# Editing an antibody against the Vibrio Rho-binding antiterminator

The target was the Rho-binding antiterminator from Vibrio: MVTCSQYDYIELACLFHLPVKLTLKNGLTYSGTAMDTLRNEHQQECIVLKNEQSEHLIETNALLMMEALSSHPHFTLIKFD

The starting antibody Fv, numbered sequentially along each chain, was: VH: QVQLVQSGAEVKKPGSSVKVSCKASGGTFSNFGISWVRQAPGQGLEWMGWITPEYDSTNYAQKFQGRVIITADESSNTAYMELNSLKSEDTAVYYCAKFDNLFDPERGPPLDMAFDIWGQGTMVTVSS VL: DIVLTQTPLSLPVSLGDQASISCRSSQSRLSRHRRRYAHWYLQKPGQSPKLLIYKVSERASGVPDRFSGSGSGTDFTLKISRVEAEDLGVYFCSQRFSTSPITFGAGTKLELK

Backbone model:
Amino acid sequence: MVTCSQYDYIELACLFHLPVKLTLKNGLTYSGTAMDTLRNEHQQECIVLKNEQSEHLIETNALLMMEALSSHPHFTLIKFD
Amino acid sequence: QVQLVQSGAEVKKPGSSVKVSCKASGGTFSNFGISWVRQAPGQGLEWMGWITPEYDSTNYAQKFQGRVIITADESSNTAYMELNSLKSEDTAVYYCAKFDNLFDPERGPPLDMAFDIWGQGTMVTVSS
Amino acid sequence: DIVLTQTPLSLPVSLGDQASISCRSSQSRLSRHRRRYAHWYLQKPGQSPKLLIYKVSERASGVPDRFSGSGSGTDFTLKISRVEAEDLGVYFCSQRFSTSPITFGAGTKLELK
């Protein structure tokens, strides 16, 4: 039986352009639409989060949790270790 | 088992539009998404876009962005593909195909985008 | 843009032959955490495509075990251990590399000599 990893949920959010709230380990939060993943100039995997005002590249290693901001079947809350 | 049945063949003039329907039976759109793929005579497969009807997520191939509109009506389990500003090179068979958008114990998370059920195809001929 | 190159484009065989079809992508963009999703479809004459192999190597329901898929990185292979008449048709690979685009190869026609 196949299970989901925490990184599978990041890919799902990006593939389906899901609106999410990200909480970082440093306590900062960001809300927006998950758009893609890419590597920054330091070769760290990032999630691209877009809202009407800005676009953020957030290192996935810095995430504490991801919350769904819409109703969908994939997740409500993902906690990262 | 899900089945996809498409609307019938159409003959269109250049500059007009076509809207092809794809009705799902044996399931509901909340459990899957619909992709559209076309095939010109004697040619290969060309992905056009998809929709996940439950939460209205659409993605279009860049080639078709601005000309294609993919919609769904959950009450009738029917997806639609509308292609505007038709040209002779749009002559093709248009397929709808299902992909899973839910976790499956055998296939895993819905990340693969494999098209496991296809409609019978709709021939669209664009000629003056 | 990512291009999938299938080789050969035409593969004449005799029944009972082993057949091998290759699909190579122009780019590898895998991160440590992402999987490459490569699939194989068969389109028999006058029919819609049918899924044969998904996620590189997984046989779809009802697909006989004479079909196998393998590969990694940019190179993927479909093998048929013993070709039967029902296997004739055009084989397409597809891949997903990012959150939106799906790309098909140009197809390989498996046909009798």

All structures and effects described here were computed, not measured by experiment.

1. Carrying light R35K/T99D, the first candidate was predicted to bind far more weakly than the starting design. Light Arg35 had formed a salt bridge with target Asp8, while light Thr99 had rested against target Cys14, Leu15 and Asp36 and hydrogen-bonded to the Met35 backbone. The candidate could not be placed reliably. A new carboxylate beside target Asp36 may have been repelled, but the edits were not tested separately. The start remained the working design.

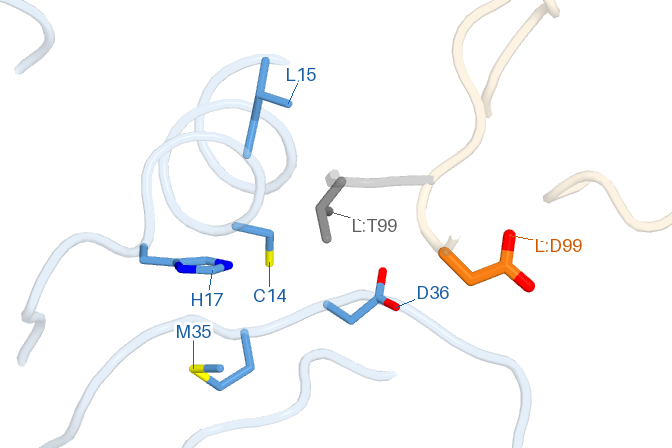
Light T99D is overlaid on the earlier pose, with the old side chain gray, the new one orange, and target residues including Cys14, Leu15 and Asp36 blue. These views use one predicted model apiece and draw its polar contacts as dashes; the description keeps to bonds found in a majority of the models.

2. After heavy N59F, the binder showed a loss in predicted affinity relative to the working design. Heavy Asn59 had only grazed target Leu15 and His17. No dependable pose emerged for the candidate, so contacts did not explain the loss, though a bulky nonpolar ring may have fitted poorly in place of a small amide. The edit was dropped.

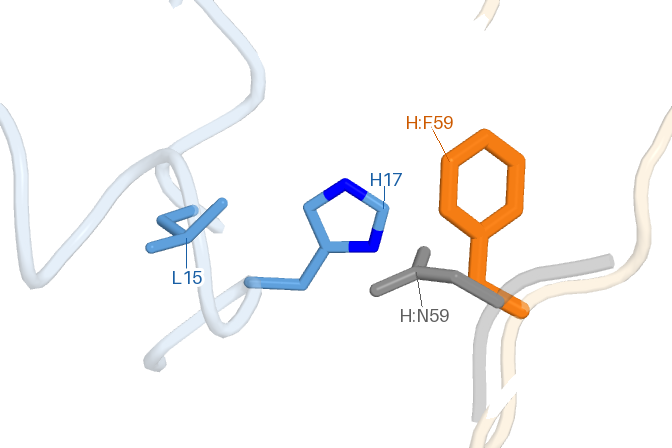
Heavy N59F is laid onto the earlier pose beside target Leu15 and His17.

3. According to the prediction, the heavy S57L/F103L/P109A candidate bound far worse than the working design, and it was discarded. Heavy Ser57 had hydrogen-bonded to the backbone of target Phe16, heavy Phe103 had brushed target Val2 and Cys4, and heavy Pro109 had lain against target Cys4 and Asp8. The new pose was uncertain. Losing the serine hydroxyl, the aromatic ring or the proline's stiffness could each have contributed.

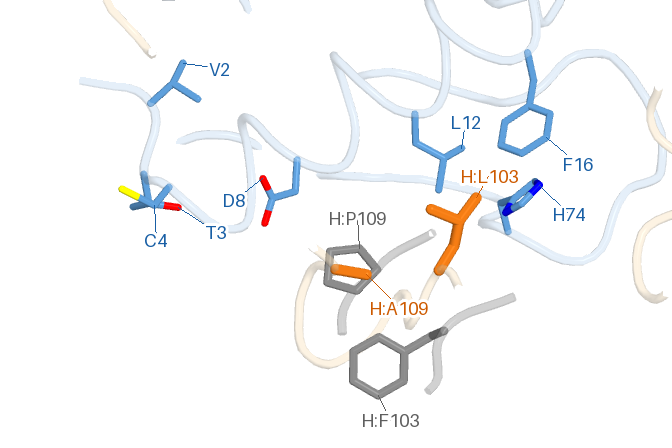
Heavy F103L/P109A is shown with target residues including Val2, Cys4, Asp8 and Leu12.

4. With light R96N, modelled binding weakened. Light Arg96, in CDR-L3, had leaned on target Leu15, and its replacement gave no trustworthy pose. Arginine offers a long hydrocarbon stem as well as a positive charge, so the short, neutral asparagine plausibly lacked the reach or charge this site needed. The working design kept its arginine.

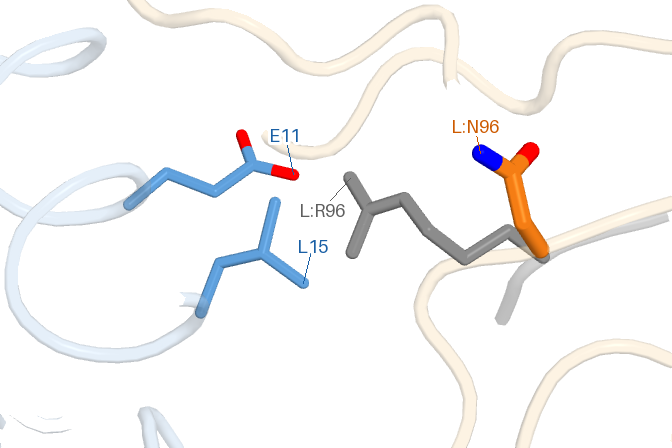
Light R96N is superimposed on the earlier pose near target Glu11 and Leu15.

5. In computed binding, the candidate with heavy Y55V and light R34H was impaired. Heavy Tyr55 had nestled among target Phe16, Leu18, His72, Pro73 and His74, hydrogen-bonding to the last, and light Arg34 had hydrogen-bonded to target Thr37. Valine may have covered that patch poorly, but with paired edits and no reliable pose, the cause stayed open. Neither edit was kept.

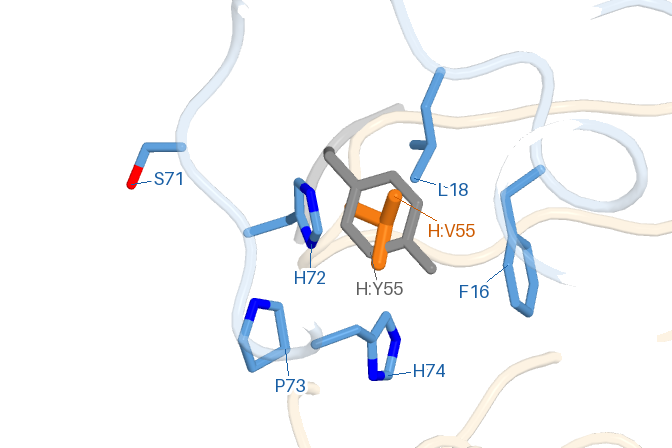
Heavy Y55V is shown with target residues including Phe16, Leu18, Pro73 and His74.

6. Carrying heavy T52H and light H33W, the binder was expected to bind less well than the working design. Heavy His52 still met target Phe16, and light Trp33 still met target Tyr7, so the larger side chains found no new partners. Elsewhere, light Ser98 gained a hydrogen bond to target Asp36, while light Thr99 lost touch with target Cys14. These shifts did not clearly explain the decline, and both edits were set aside.

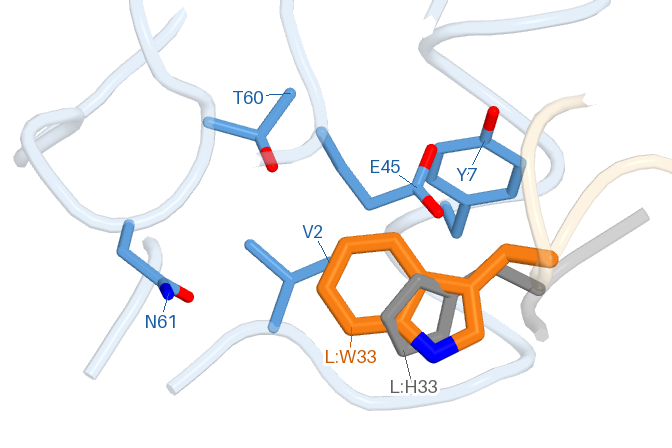
Light H33W appears with target residues including Val2, Tyr7 and Glu45.

7. After heavy F99N and light S31D/R32N, predicted affinity fell below that of the working design, which was retained. The original residues had made only glancing contact: heavy Phe99 with target Phe16, light Ser31 with target Arg39 and Glu45, and light Arg32 with target Arg39. The candidate's position on the target was unresolved. Some of these residues may have supported loop shape, but their contacts offered little explanation.

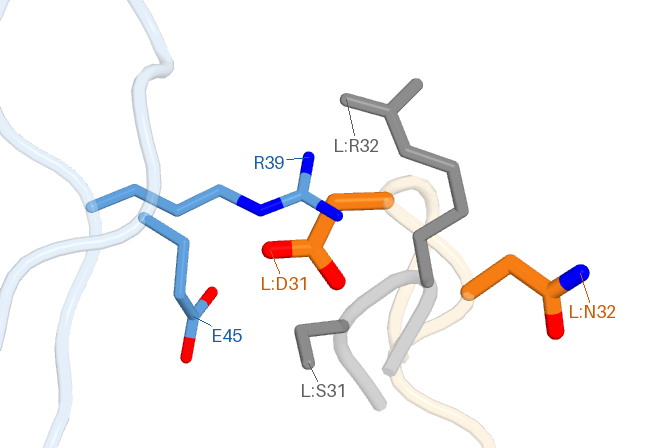
Light S31D/R32N is laid onto the earlier pose beside target Arg39 and Glu45.

8. According to the prediction, the light R34V/T99V/P101L candidate bound better than the working design and replaced it. Light Val34 gave up the hydrogen bond to target Thr37 and only skimmed Glu45. Light Val99 lost the bond to the target Met35 backbone but stayed against Cys14, Leu15 and Asp36. Light position 101 had no lasting contact before or after. Heavy Ser57 gained hydrogen bonds to target His17 and the Leu15 backbone, while heavy Tyr55 left target His72 and light Arg96 left target Leu15. Valine, shaped like threonine but nonpolar, may have suited the patch around target Leu15, although no single edit could be credited.

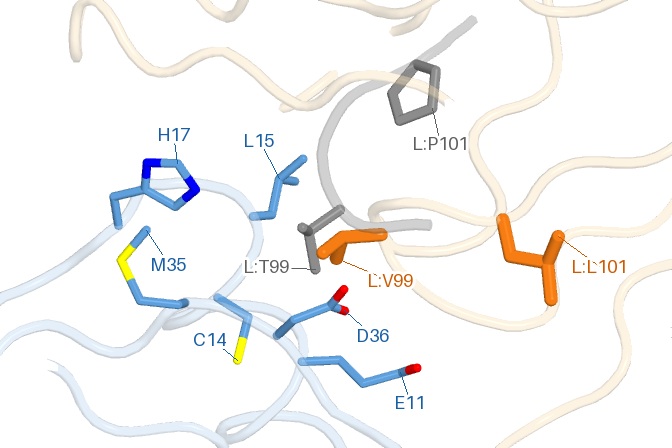
Light T99V/P101L is shown with target residues including Cys14, Leu15, Met35 and Asp36.

9. With heavy N101Y, predicted binding improved. Heavy Asn101 had contacted only target Phe16, whereas the tyrosine spanned Leu15 and Phe16. Its broad ring probably covered these hydrophobic neighbours better than a small amide could. Contacts also appeared between heavy Phe103 and target Leu12, light Gln27 and target Arg39, and light Arg35 and target Cys4, although heavy Ser57 lost its packing against target His17. The edit joined the working design.

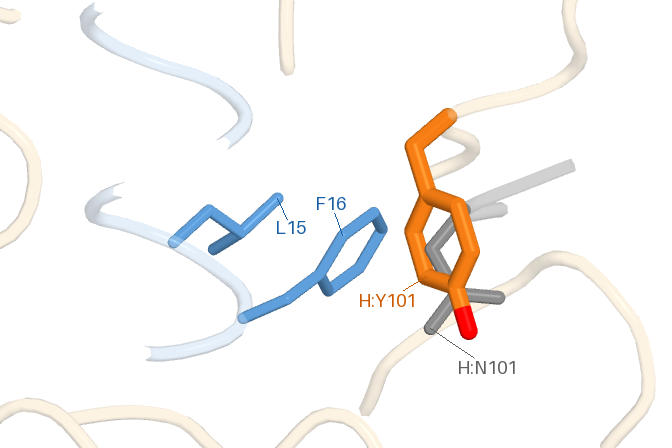
Heavy N101Y is shown beside target Leu15 and Phe16.

10. In modelled binding, the light R29L candidate was essentially unchanged from the working design. Arginine and leucine alike only brushed target Arg39, and light His33 lost a contact with target Val2. Removing a positive charge near another can help, but this position was probably too peripheral to matter. The edit was not carried forward.

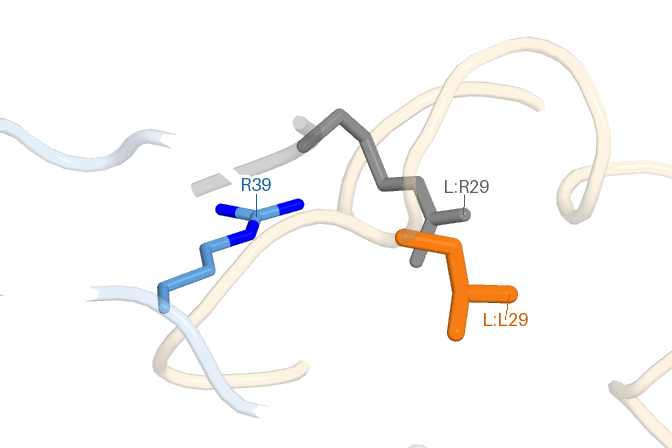
Light R29L appears near target Arg39, with the old binder laid onto the new pose.

11. Carrying heavy L111K and light R32S, the binder improved on the working design in predicted binding. Heavy Leu111 had sat against target Asp8, Glu11 and Leu12, yet the lysine held no stable contact. Light Ser32 grazed target Cys4 as the arginine had, and heavy Met113 lost contact with target Leu15. The contacts therefore did not explain the gain, and no salt bridge from the lysine was seen. Both edits were kept.

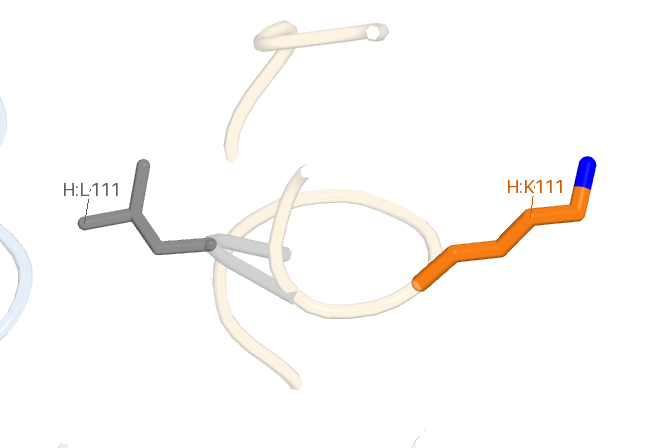
Heavy L111K is shown with the old binder laid onto the new pose and no target residue close enough to draw.

12. After heavy Y55N, computed affinity was about level with that of the working design. Heavy Tyr55 had touched target Phe16 and hydrogen-bonded to His74. The asparagine still touched target Phe16 and bonded to its backbone instead, while heavy Glu54 reached the same residue and light His33 reached target Glu45. One polar contact apparently made up for another, suggesting that the ring was dispensable. The working design kept tyrosine.

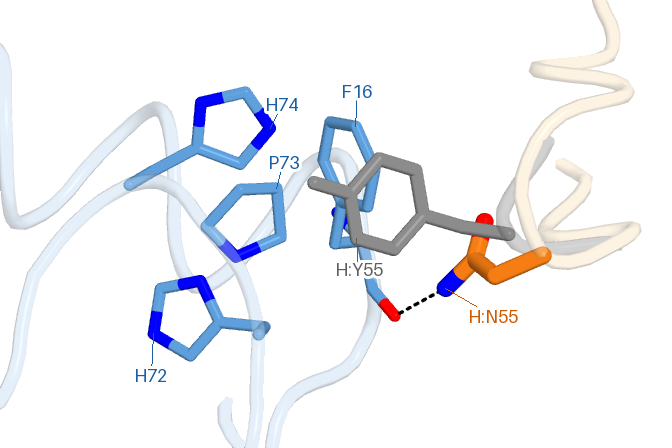
Heavy Y55N is shown with target Phe16, His72, Pro73 and His74.

13. According to the prediction, the heavy P109F candidate bound better than the working design. Heavy Pro109 by then had no persistent target contact, whereas phenylalanine settled against target Leu12 and Leu15, probably burying more of that helix's hydrophobic face. Heavy Phe103 also reached target Tyr9, and heavy Ser57 regained its packing against target His17. A backbone hydrogen bond to target Ser5 passed from heavy Pro105 to heavy Glu106, and heavy Tyr55 lost its bond to target His74. The edit was adopted.

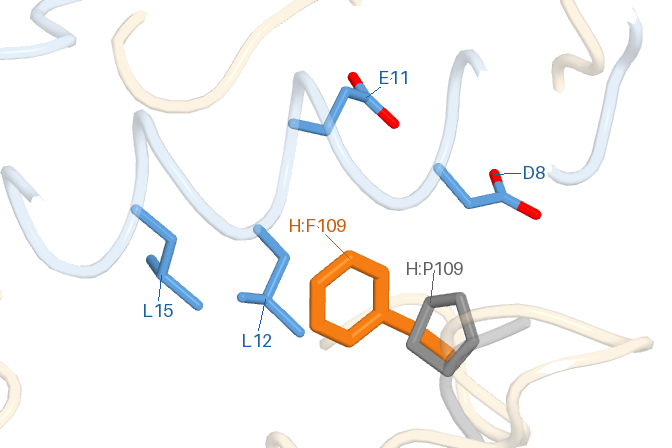
Heavy P109F is shown beside target Asp8, Glu11, Leu12 and Leu15.

14. With heavy F109D and light S98G, predicted binding weakened. Heavy Asp109 lost the ring's contacts with target Leu12 and Leu15, making only a hydrogen bond from its backbone to Asp8. Light Gly98 lost the serine's hydrogen bond to target Asp36 and merely skimmed Glu11 and Thr37. Either loss could have mattered, as could placing a negative charge near the target's acidic residues. Both edits were rejected.

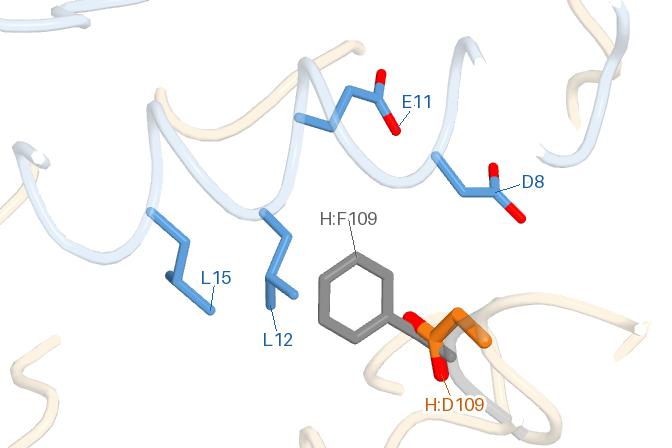
Heavy F109D is shown beside target Asp8, Glu11, Leu12 and Leu15.

15. In computed binding, the candidate with heavy Y55R/E106K and light S98V was impaired. Heavy Arg55 stayed on target Phe16, reached His72 and hydrogen-bonded to the Ser71 backbone. Heavy Lys106 preserved the backbone bond to target Ser5. Light Val98 traded the hydrogen bond to target Asp36 for packing against Asp36 and Thr37. Other contacts came and went, with heavy Thr52 leaving target Phe16. The lost serine bond may have outweighed the additions, but its effect was never isolated. The working design stood.

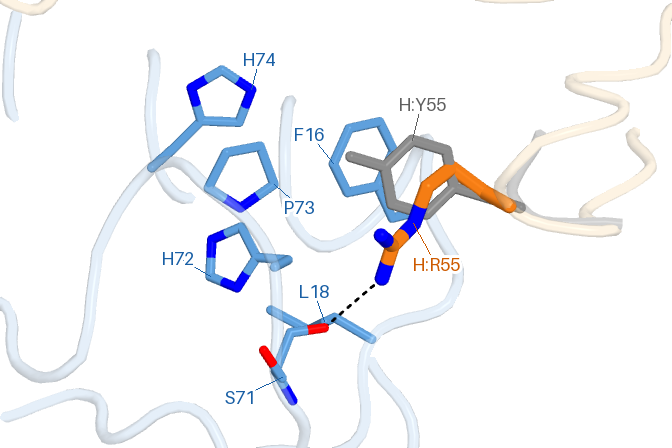
Heavy Y55R appears with target residues including Phe16, Ser71 and His72.

The best design was candidate 13, predicted to bind far better than the start, with a confidently modelled interface. It carried heavy N101Y/P109F/L111K and light R32S/R34V/T99V/P101L.

Its sequence was: VH: QVQLVQSGAEVKKPGSSVKVSCKASGGTFSNFGISWVRQAPGQGLEWMGWITPEYDSTNYAQKFQGRVIITADESSNTAYMELNSLKSEDTAVYYCAKFDYLFDPERGFPKDMAFDIWGQGTMVTVSS VL: DIVLTQTPLSLPVSLGDQASISCRSSQSRLSSHVRRYAHWYLQKPGQSPKLLIYKVSERASGVPDRFSGSGSGTDFTLKISRVEAEDLGVYFCSQRFSVSLITFGAGTKLELK

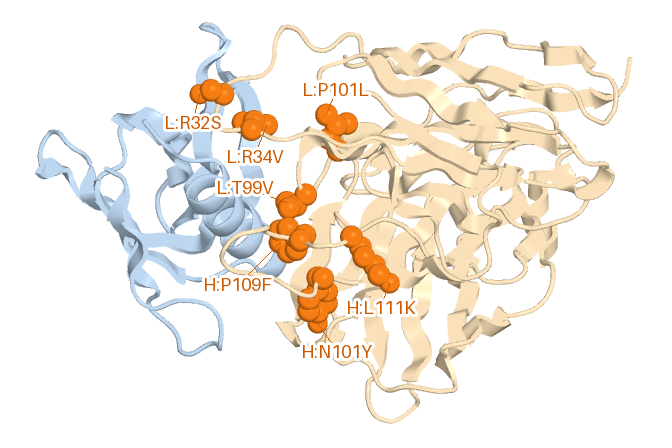
The final complex is shown with the target pale blue, the binder pale orange, and side chains that differ from the start as orange spheres.

The predictions favored hydrophobic cover for target Leu12, Leu15 and Phe16. Aromatic rings at heavy positions 101 and 109 gave the clearest evidence, since each helped as a lone edit. Heavy Trp50, Thr52, Phe103 and Met113 and light Val99 completed that cover, while heavy position 55 accepted tyrosine or asparagine.

Around this core, the favored design placed small polar residues, with heavy Ser57 and Asn59 bonding to target His17 and light Ser98 and Ser100 to target Asp36. Positive charges met the acidic side of the helix, light Arg35 pairing with target Asp8 and light Arg36 and Arg96 with target Glu11. Light His33 and Val34 covered target Tyr7.

The predictions disfavored phenylalanine at heavy 59 and asparagine at light 96. Less certainly, because the edits came in groups, they also disfavored aspartate at heavy 109 or light 99 and removal of the hydroxyl from heavy Ser57 or light Ser98.